The target is a bacterial dehydratase: MTMTDTQTLTAGRISRTTLALFAGASGDHNPIHIDLDVAKAAGMDDVFAQGMLSMAYLARLVTEVAPQAELRTLTTRFVSITPVHAKPTCTAVVSSVEGGVTTLDLTVALEDGTVTLTGTATLASA

The starting nanobody, numbered sequentially along its chain, is: EVQLVESGGGLVQPGGSLRLSCAASGFTLKNVLYIHWVRRAPGKGEELVARLAHYIGRTYYADSVKGRFTISADISKNTAYLQMNSLRVEDTAVYYCARHTPGDEDGIRRNPFDHWGQGTLVTVSS

Computed backbone of the complex, before any changes:
Amino acid sequence: MTMTDTQTLTAGRISRTTLALFAGASGDHNPIHIDLDVAKAAGMDDVFAQGMLSMAYLARLVTEVAPQAELRTLTTRFVSITPVHAKPTCTAVVSSVEGGVTTLDLTVALEDGTVTLTGTATLASA
Amino acid sequence: EVQLVESGGGLVQPGGSLRLSCAASGFTLKNVLYIHWVRRAPGKGEELVARLAHYIGRTYYADSVKGRFTISADISKNTAYLQMNSLRVEDTAVYYCARHTPGDEDGIRRNPFDHWGQGTLVTVSS
């Protein structure tokens, strides 16, 4: 990967069904993500995505763009909520390549440009 | 209509300086993930010169220009800049600005540089 490498993964639009299936798969059964009555009682207009869902998309992007590299670290910072019906795009940008280790700067953003998550990943080449 | 208009190029002697501008219209720079400057020298492909990820406060530079060029943006003027100092003959090229925004189609995309103007010519010659 080089300084000119910019790669994105655009996920499918997140439905309430997406969130219910992800709750089952991930084990995050917090009903605020899947039960509208619970979300409204907590003061939300609707259910919203689990933070781990965005992290899962980022991990997929990293492995898809560097399938032969060893993912050594993946760290993230939550910035804002990903609402239901959002269509997030994950972006990976090379920030350094030193001694066989590539560092990626990561973002997740919504269609309107709202950033929901930032992060970094480190990759070791074989 | 989405437009990026580059300006500020010209003829300059080696060691000189130029400041390029990239005026955006039809969208706000506040909403883009990355602002890029790319250049194309005669008979050569595109080279990423600088990238600004203003939301996370990070800049990226090609090794060939590091320490000499500075990318910036003024969100209130919807304009990005490239300050070019200590210019060399090999910096001669047409310079383009580009944006990268979240995609609307599912899946992986690789290295599209988006630019919409004719660029601005920088000629470094004694």

All structures and binding outcomes described here are computed predictions, not measurements.

The first candidate makes the nanobody swaps R109H/R110F in CDR3, and predicted binding is weaker than for the starting design, which remains the reference, the best design so far. There, R109 pairs its backbone with T8 in a target strand, and R110 rests against the target's Q7. The candidate has no reliable placement on the target, so its contacts cannot be read and neither swap can be singled out.

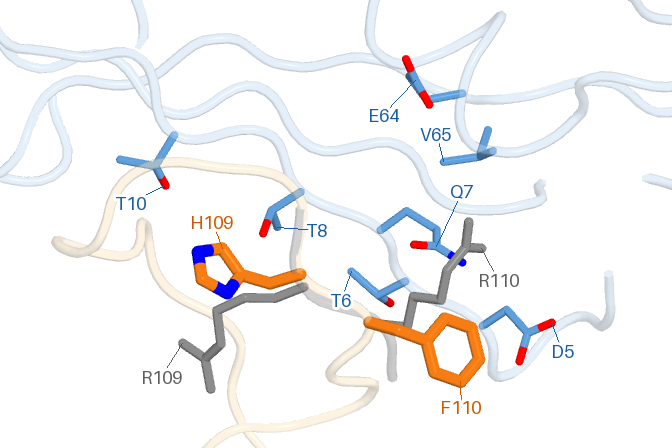
R109H/R110F near target Q7 and T8, with old side chains in gray, new ones in orange and target residues in blue. Only one of the repeated predictions is pictured each time, with dashes for its possible hydrogen bonds; only those that persist from model to model count as bonds in the text.

R58Q/R110F is disfavored by the calculation. In the reference, R58 of CDR2 forms a salt bridge with target D105, which neutral glutamine cannot reproduce. Losing that charge pair is a plausible cost, but the CDR3 residue beside target Q7 changes too, and the model settles on no clear binding mode.

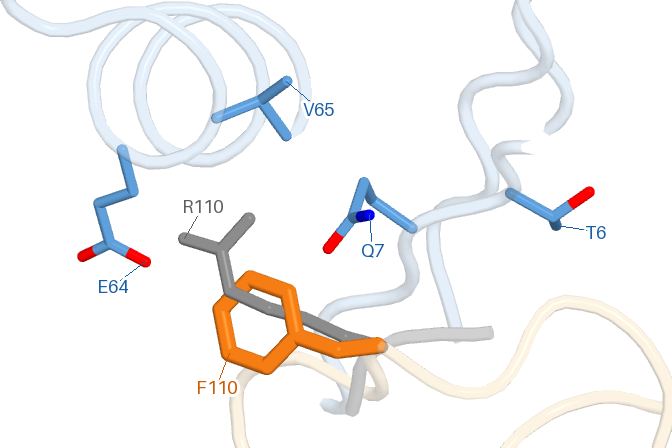
The R110F swap, with target T6, Q7, E64 and V65.

N111D, in CDR3, is expected to reduce affinity. The binder's N111 holds the backbone of target T6 through both backbone pairing and a side-chain hydrogen bond. Aspartate has nearly the same shape as asparagine but adds a charge and lacks the amide hydrogen-bond donor, which may be why the candidate's position becomes uncertain.

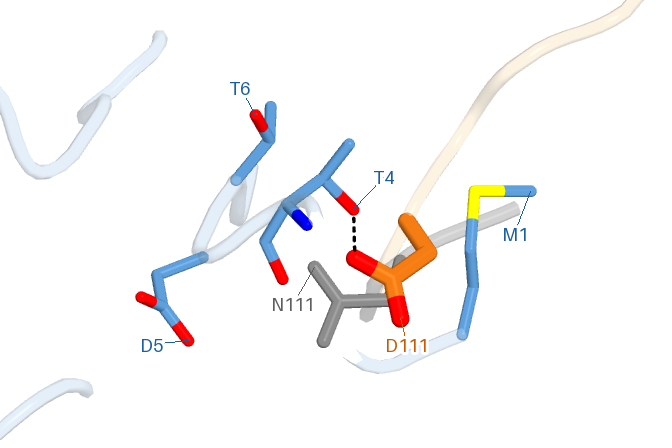
N111D beside target T4, D5 and T6.

N31R/Y55Q is predicted to improve binding greatly. In CDR1, N31 only grazes the target loop at D112 and G113, whereas R31 lies against D112, forms a salt bridge with it and hydrogen-bonds to its backbone. In CDR2, Y55 rests on target V79 and V115; Q55 keeps the V115 contact and hydrogen-bonds to the backbones of target G113 and V115. Elsewhere, binder H100 gains a hydrogen bond to target T91, and binder P102 meets target G113. This loop's acidic side chain and accessible backbone seem to suit long polar partners, although the credit cannot be divided between the swaps. Both enter the new reference.

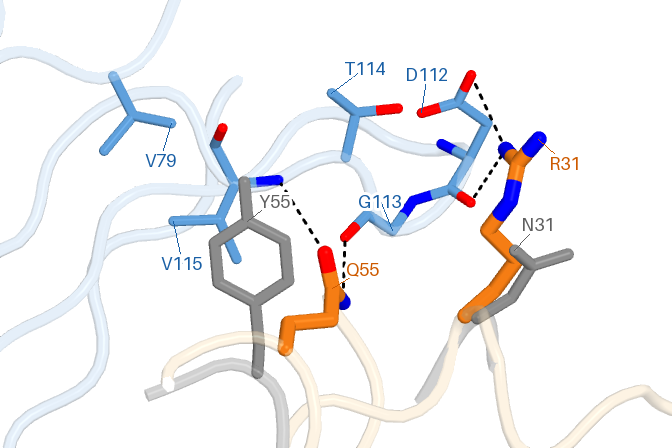
N31R/Y55Q with target V79, D112, G113 and V115.

For G107N, the predicted effect is strongly negative. G107 of CDR3 pairs backbone to backbone with target T10, and with asparagine there the model finds no dependable pose. Glycine fits tight spaces and adopts backbone angles that other residues resist, and either property could matter here.

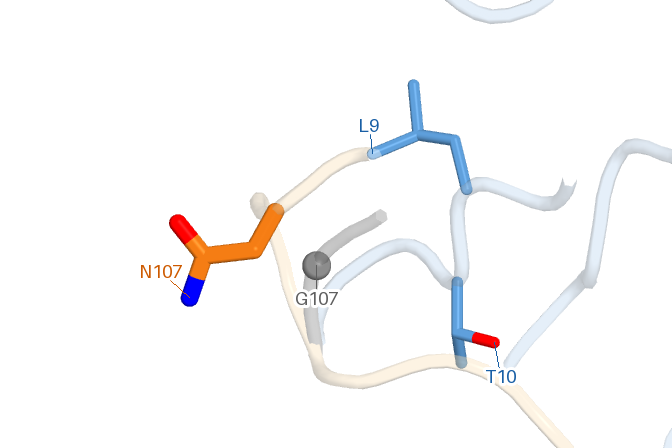
G107N next to target L9 and T10.

R58F/G103R gives much weaker predicted binding. Phenylalanine cannot keep the salt bridge to target D105, while arginine adds bulk where the backbone of CDR3's G103 hydrogen-bonds to target T89. Either change could explain why no convincing complex emerges.

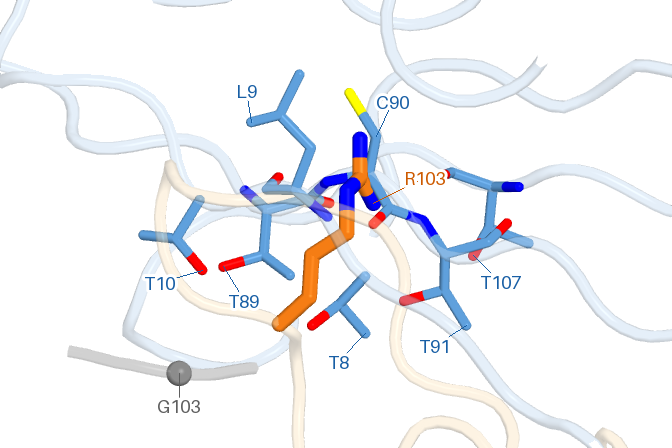
G103R laid onto the reference pose, near target T10, T89 and T91.

Q55S/R110Y is predicted to impair binding. The binder's Y110 still contacts target Q7, as arginine does, but S55 hardly reaches target V115 and loses glutamine's hydrogen bonds to the loop backbone. Binder R31 also loses its bond to the target D112 backbone, and binder P102 leaves target G113. Serine may simply be too short, though the paired swap prevents a firm assignment.

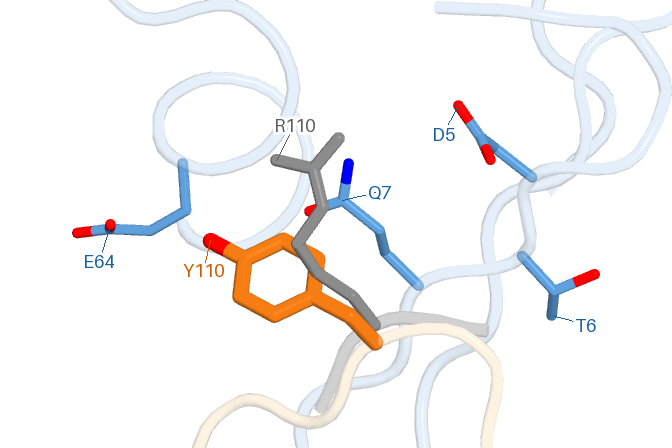
R110Y with target T6, Q7 and E64.

The calculation disfavors P102I/P112Y, which replaces two CDR3 prolines. Binder position 102 trades target G113 for T89, and position 112 gives up target T6 without finding a stable partner. Binder R31 loses its packing and backbone bond at target D112, and binder H100 loses its bond to target T91. Proline restricts the backbone, so these wider losses may reflect a changed loop shape.

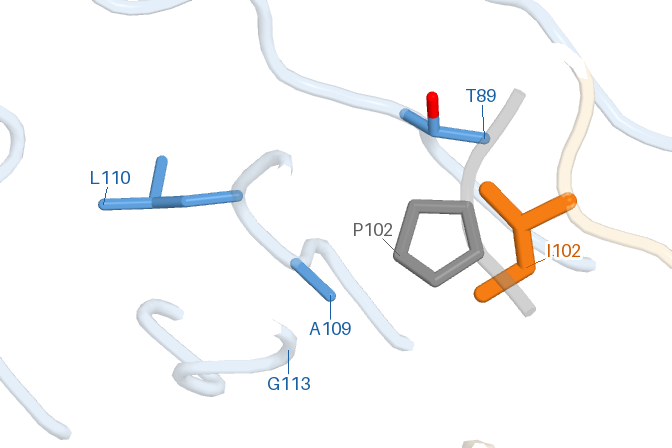
P102I among target T89, A109, L110 and G113.

H100L/I108Y, also in CDR3, is expected to enhance affinity. L100 gives up the hydrogen bond to target T91 but sits against both T8 and T91 of the target. Y108 keeps isoleucine's contacts with target L9 and E64 and also reaches L61, suggesting that the larger ring better fills the space between the target's strand and helix. Meanwhile, binder R31 moves its hydrogen bond from the backbone of target D112 to that of E111, binder Q55 loses its bond to target V115, and framework L48 leaves target T4. The pair is carried forward, with the share of each swap unknown.

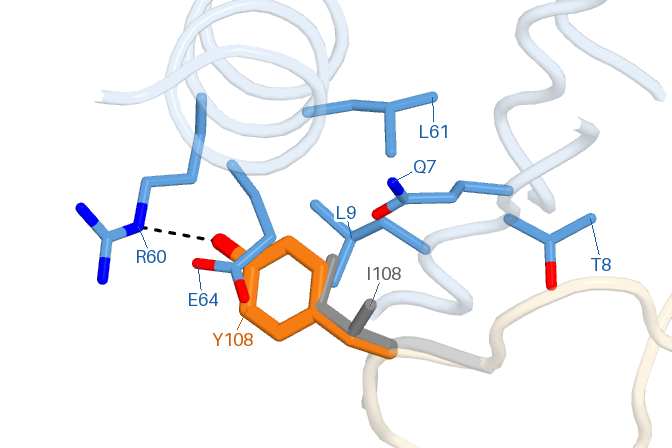
I108Y with target L9, R60, L61 and E64.

R58Q/Y108R is heavily disfavored by the calculation. It removes the charge that pairs with target D105 and puts a charged side chain where the tyrosine ring meets target L9, L61 and E64. Arginine might seem a good partner for that glutamate, but the leucines offer a nonpolar surface. With no trustworthy pose, the two possible costs cannot be separated.

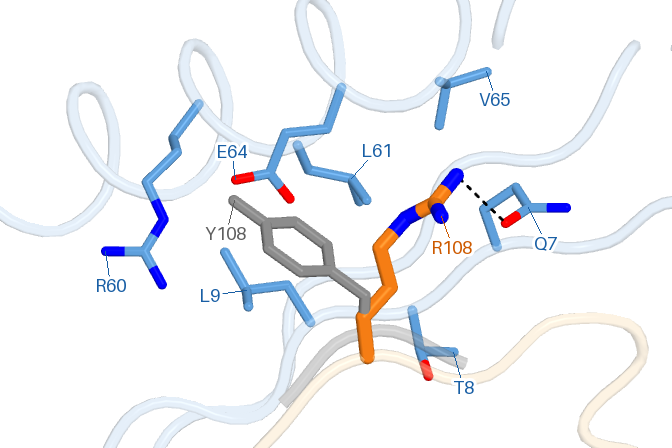
Y108R near target L9, R60, L61 and E64.

With D106P, the predicted effect is positive, and this candidate becomes the reference. D106 of CDR3 forms a salt bridge with target K87; proline instead nestles against A11 and G12 in a target loop. The backbone of binder D104 now hydrogen-bonds to target K87, and binder Q55 gains packing against target G113, while binder L100 and P102 lose touch with target T91 and L110, respectively. A salt bridge can therefore be dispensable in the model, perhaps because proline steadies the loop while the lysine finds another partner.

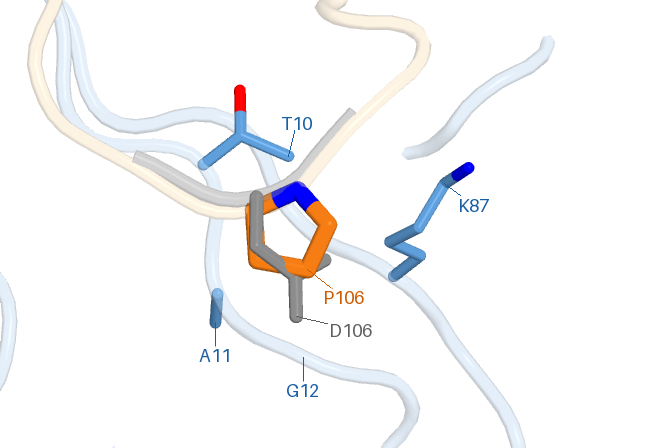
D106P with target A11, G12 and K87.

R58M is expected to reduce affinity sharply. Methionine is long and flexible like arginine but cannot form the salt bridge to target D105, and the nanobody no longer has a well-defined placement. This swap isolates position 58 and suggests that its charge pair matters far more than the one given up at binder position 106.

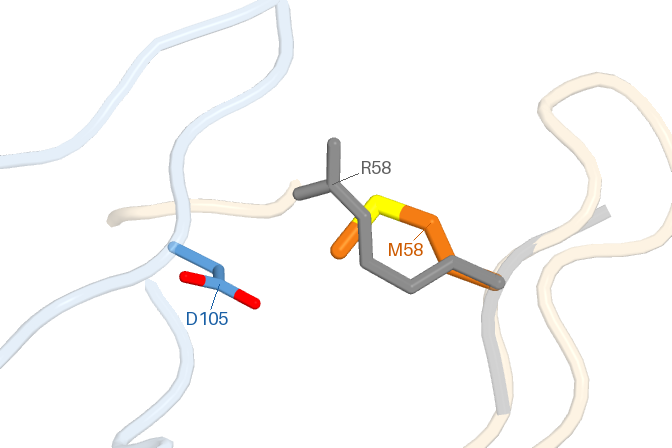
R58M laid onto the reference pose, beside target D105.

Predicted binding is much weaker for R31E/G103S. The binder's S103 retains the backbone hydrogen bond to target T89. Its E31, however, loses arginine's bond to the target E111 backbone and only brushes target D112 and G113. Binder Q55 also loses its packing against target G113, while binder P102 regains target L110. Repulsion between glutamate and the acidic loop is the likelier explanation, though a cost from serine is not excluded.

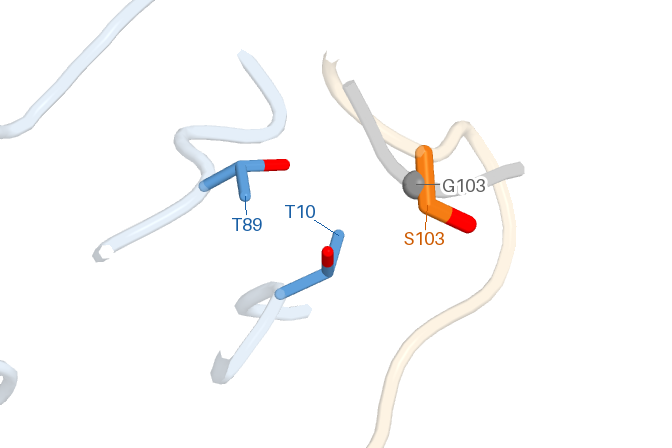
G103S near target T10 and T89.

G107D is predicted to impair binding severely. The reference's backbone pairing with target T10 gives way to an unresolved complex. Since neutral asparagine also fares badly here, the loss of glycine is a better explanation than charge alone.

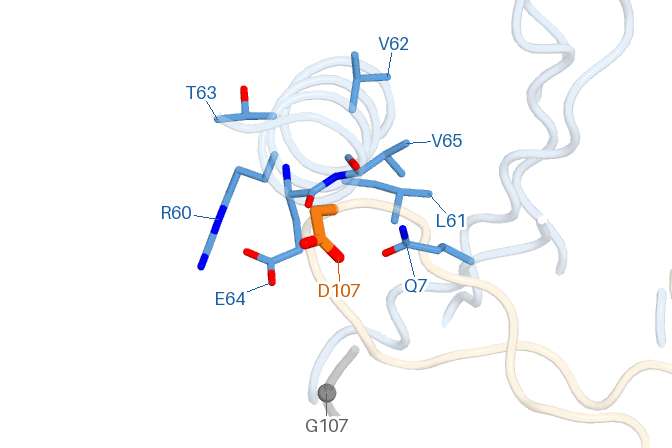
G107D laid onto the reference pose, with target Q7, R60, L61 and E64.

G107V/N111L has a large negative predicted effect. It alters both ends of the CDR3 stretch that follows the target strand from T10 to T6, and no reliable pose remains. Valine adds a branched side chain in place of glycine, and leucine cannot make asparagine's side-chain hydrogen bond. Earlier single swaps suggest that both positions are sensitive.

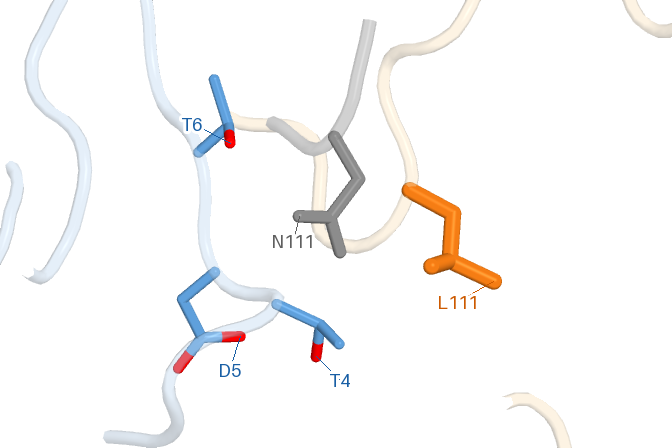
N111L laid onto the reference pose, near target T4, D5 and T6.

The calculation strongly disfavors P102S/G107L. In the reference, binder P102 leans on target E111 and binder G107 pairs with target T10; the candidate's arrangement is too uncertain to compare. Losing glycine could be enough, so this says little about serine at position 102.

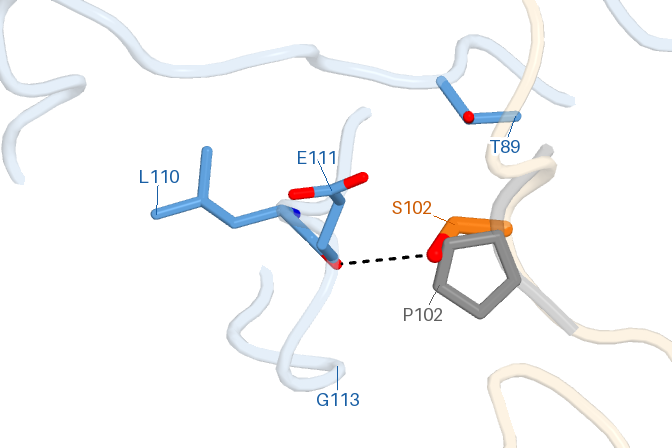
P102S with target T89, L110, E111 and G113.

P102H yields weaker predicted binding. Histidine keeps the contact with target E111, adds packing against target T89 and L110, and hydrogen-bonds to T89. Elsewhere, binder L33 loses target A109, binder L48 shifts from target M3 to T4, and binder L100 gains target T6. These contacts do not readily explain the result, and they show that a locally richer interface need not be favored overall.

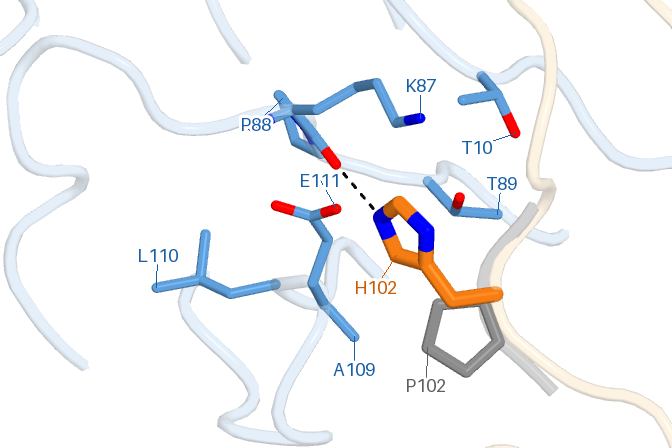
P102H among target T89, A109, L110 and E111.

R51S/Y108E is expected to reduce affinity substantially. R51 of CDR2 hydrogen-bonds to the backbones of target M3 and V94 and lies against target V93, a span serine is unlikely to cover. Glutamate at binder position 108 replaces the ring beside target L9 and L61 and brings a like charge toward target E64. Both are plausible costs, but the model offers no firm pose to check them against.

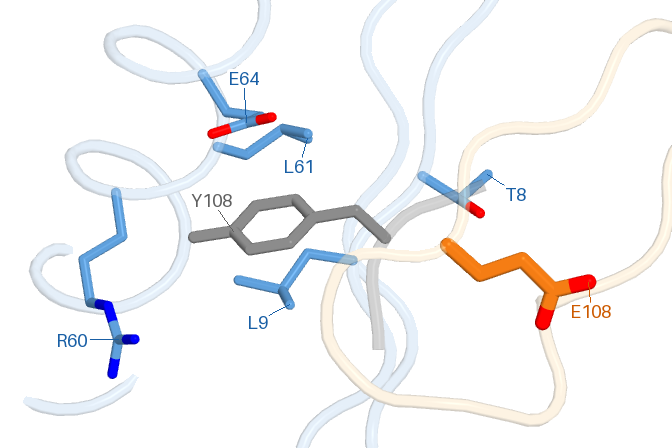
Y108E laid onto the reference pose, with target L9, L61 and E64.

The best design overall carries N31R/Y55Q/H100L/D106P/I108Y. Its interface is confidently modelled, and its predicted binding is much stronger than that of the start.

Its sequence is: EVQLVESGGGLVQPGGSLRLSCAASGFTLKRVLYIHWVRRAPGKGEELVARLAHQIGRTYYADSVKGRFTISADISKNTAYLQMNSLRVEDTAVYYCARLTPGDEPGYRRNPFDHWGQGTLVTVSS

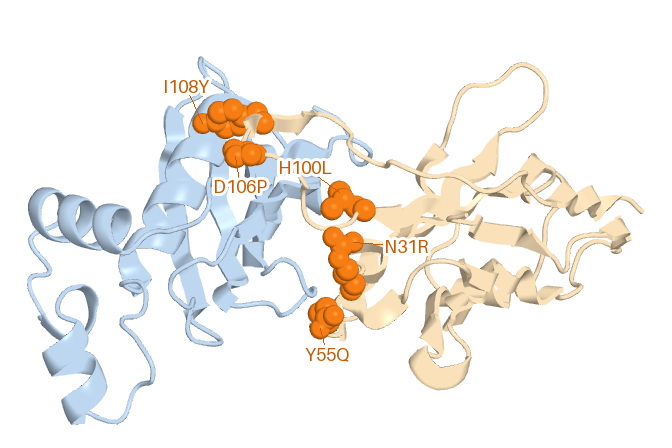
The whole final complex, with the target in pale blue, the binder in pale orange and side chains that differ from the start as orange spheres.

The predictions favor a binder whose CDR3 runs along the target strand, with the backbones of G107, R109 and N111 pairing with target T10, T8 and T6. Position 107 appears to need glycine, and position 111 is best served by asparagine's amide. Around this stretch, the favored binder has proline at 106 against target A11 and G12, proline at 102 against target E111, and the jointly introduced L100 and Y108, the leucine on target T8 and the aromatic ring on target L9, L61 and E64.

Outside CDR3, the predictions favor arginine at binder position 58 for the salt bridge to target D105, and long hydrogen-bond donors, R31 and Q55, facing the target loop from E111 to V115. Binder R51 reaches the target backbone at M3 and V94, while binder L33, Y34, L48 and I56 supply packing that these swaps do not test. The clearest things to avoid are replacing the binder's G107, removing its charge at 58 and putting aspartate at 111. Paired swaps also argue, less directly, against an acidic residue at 31, a charge at 108 and short side chains at 51 or 55.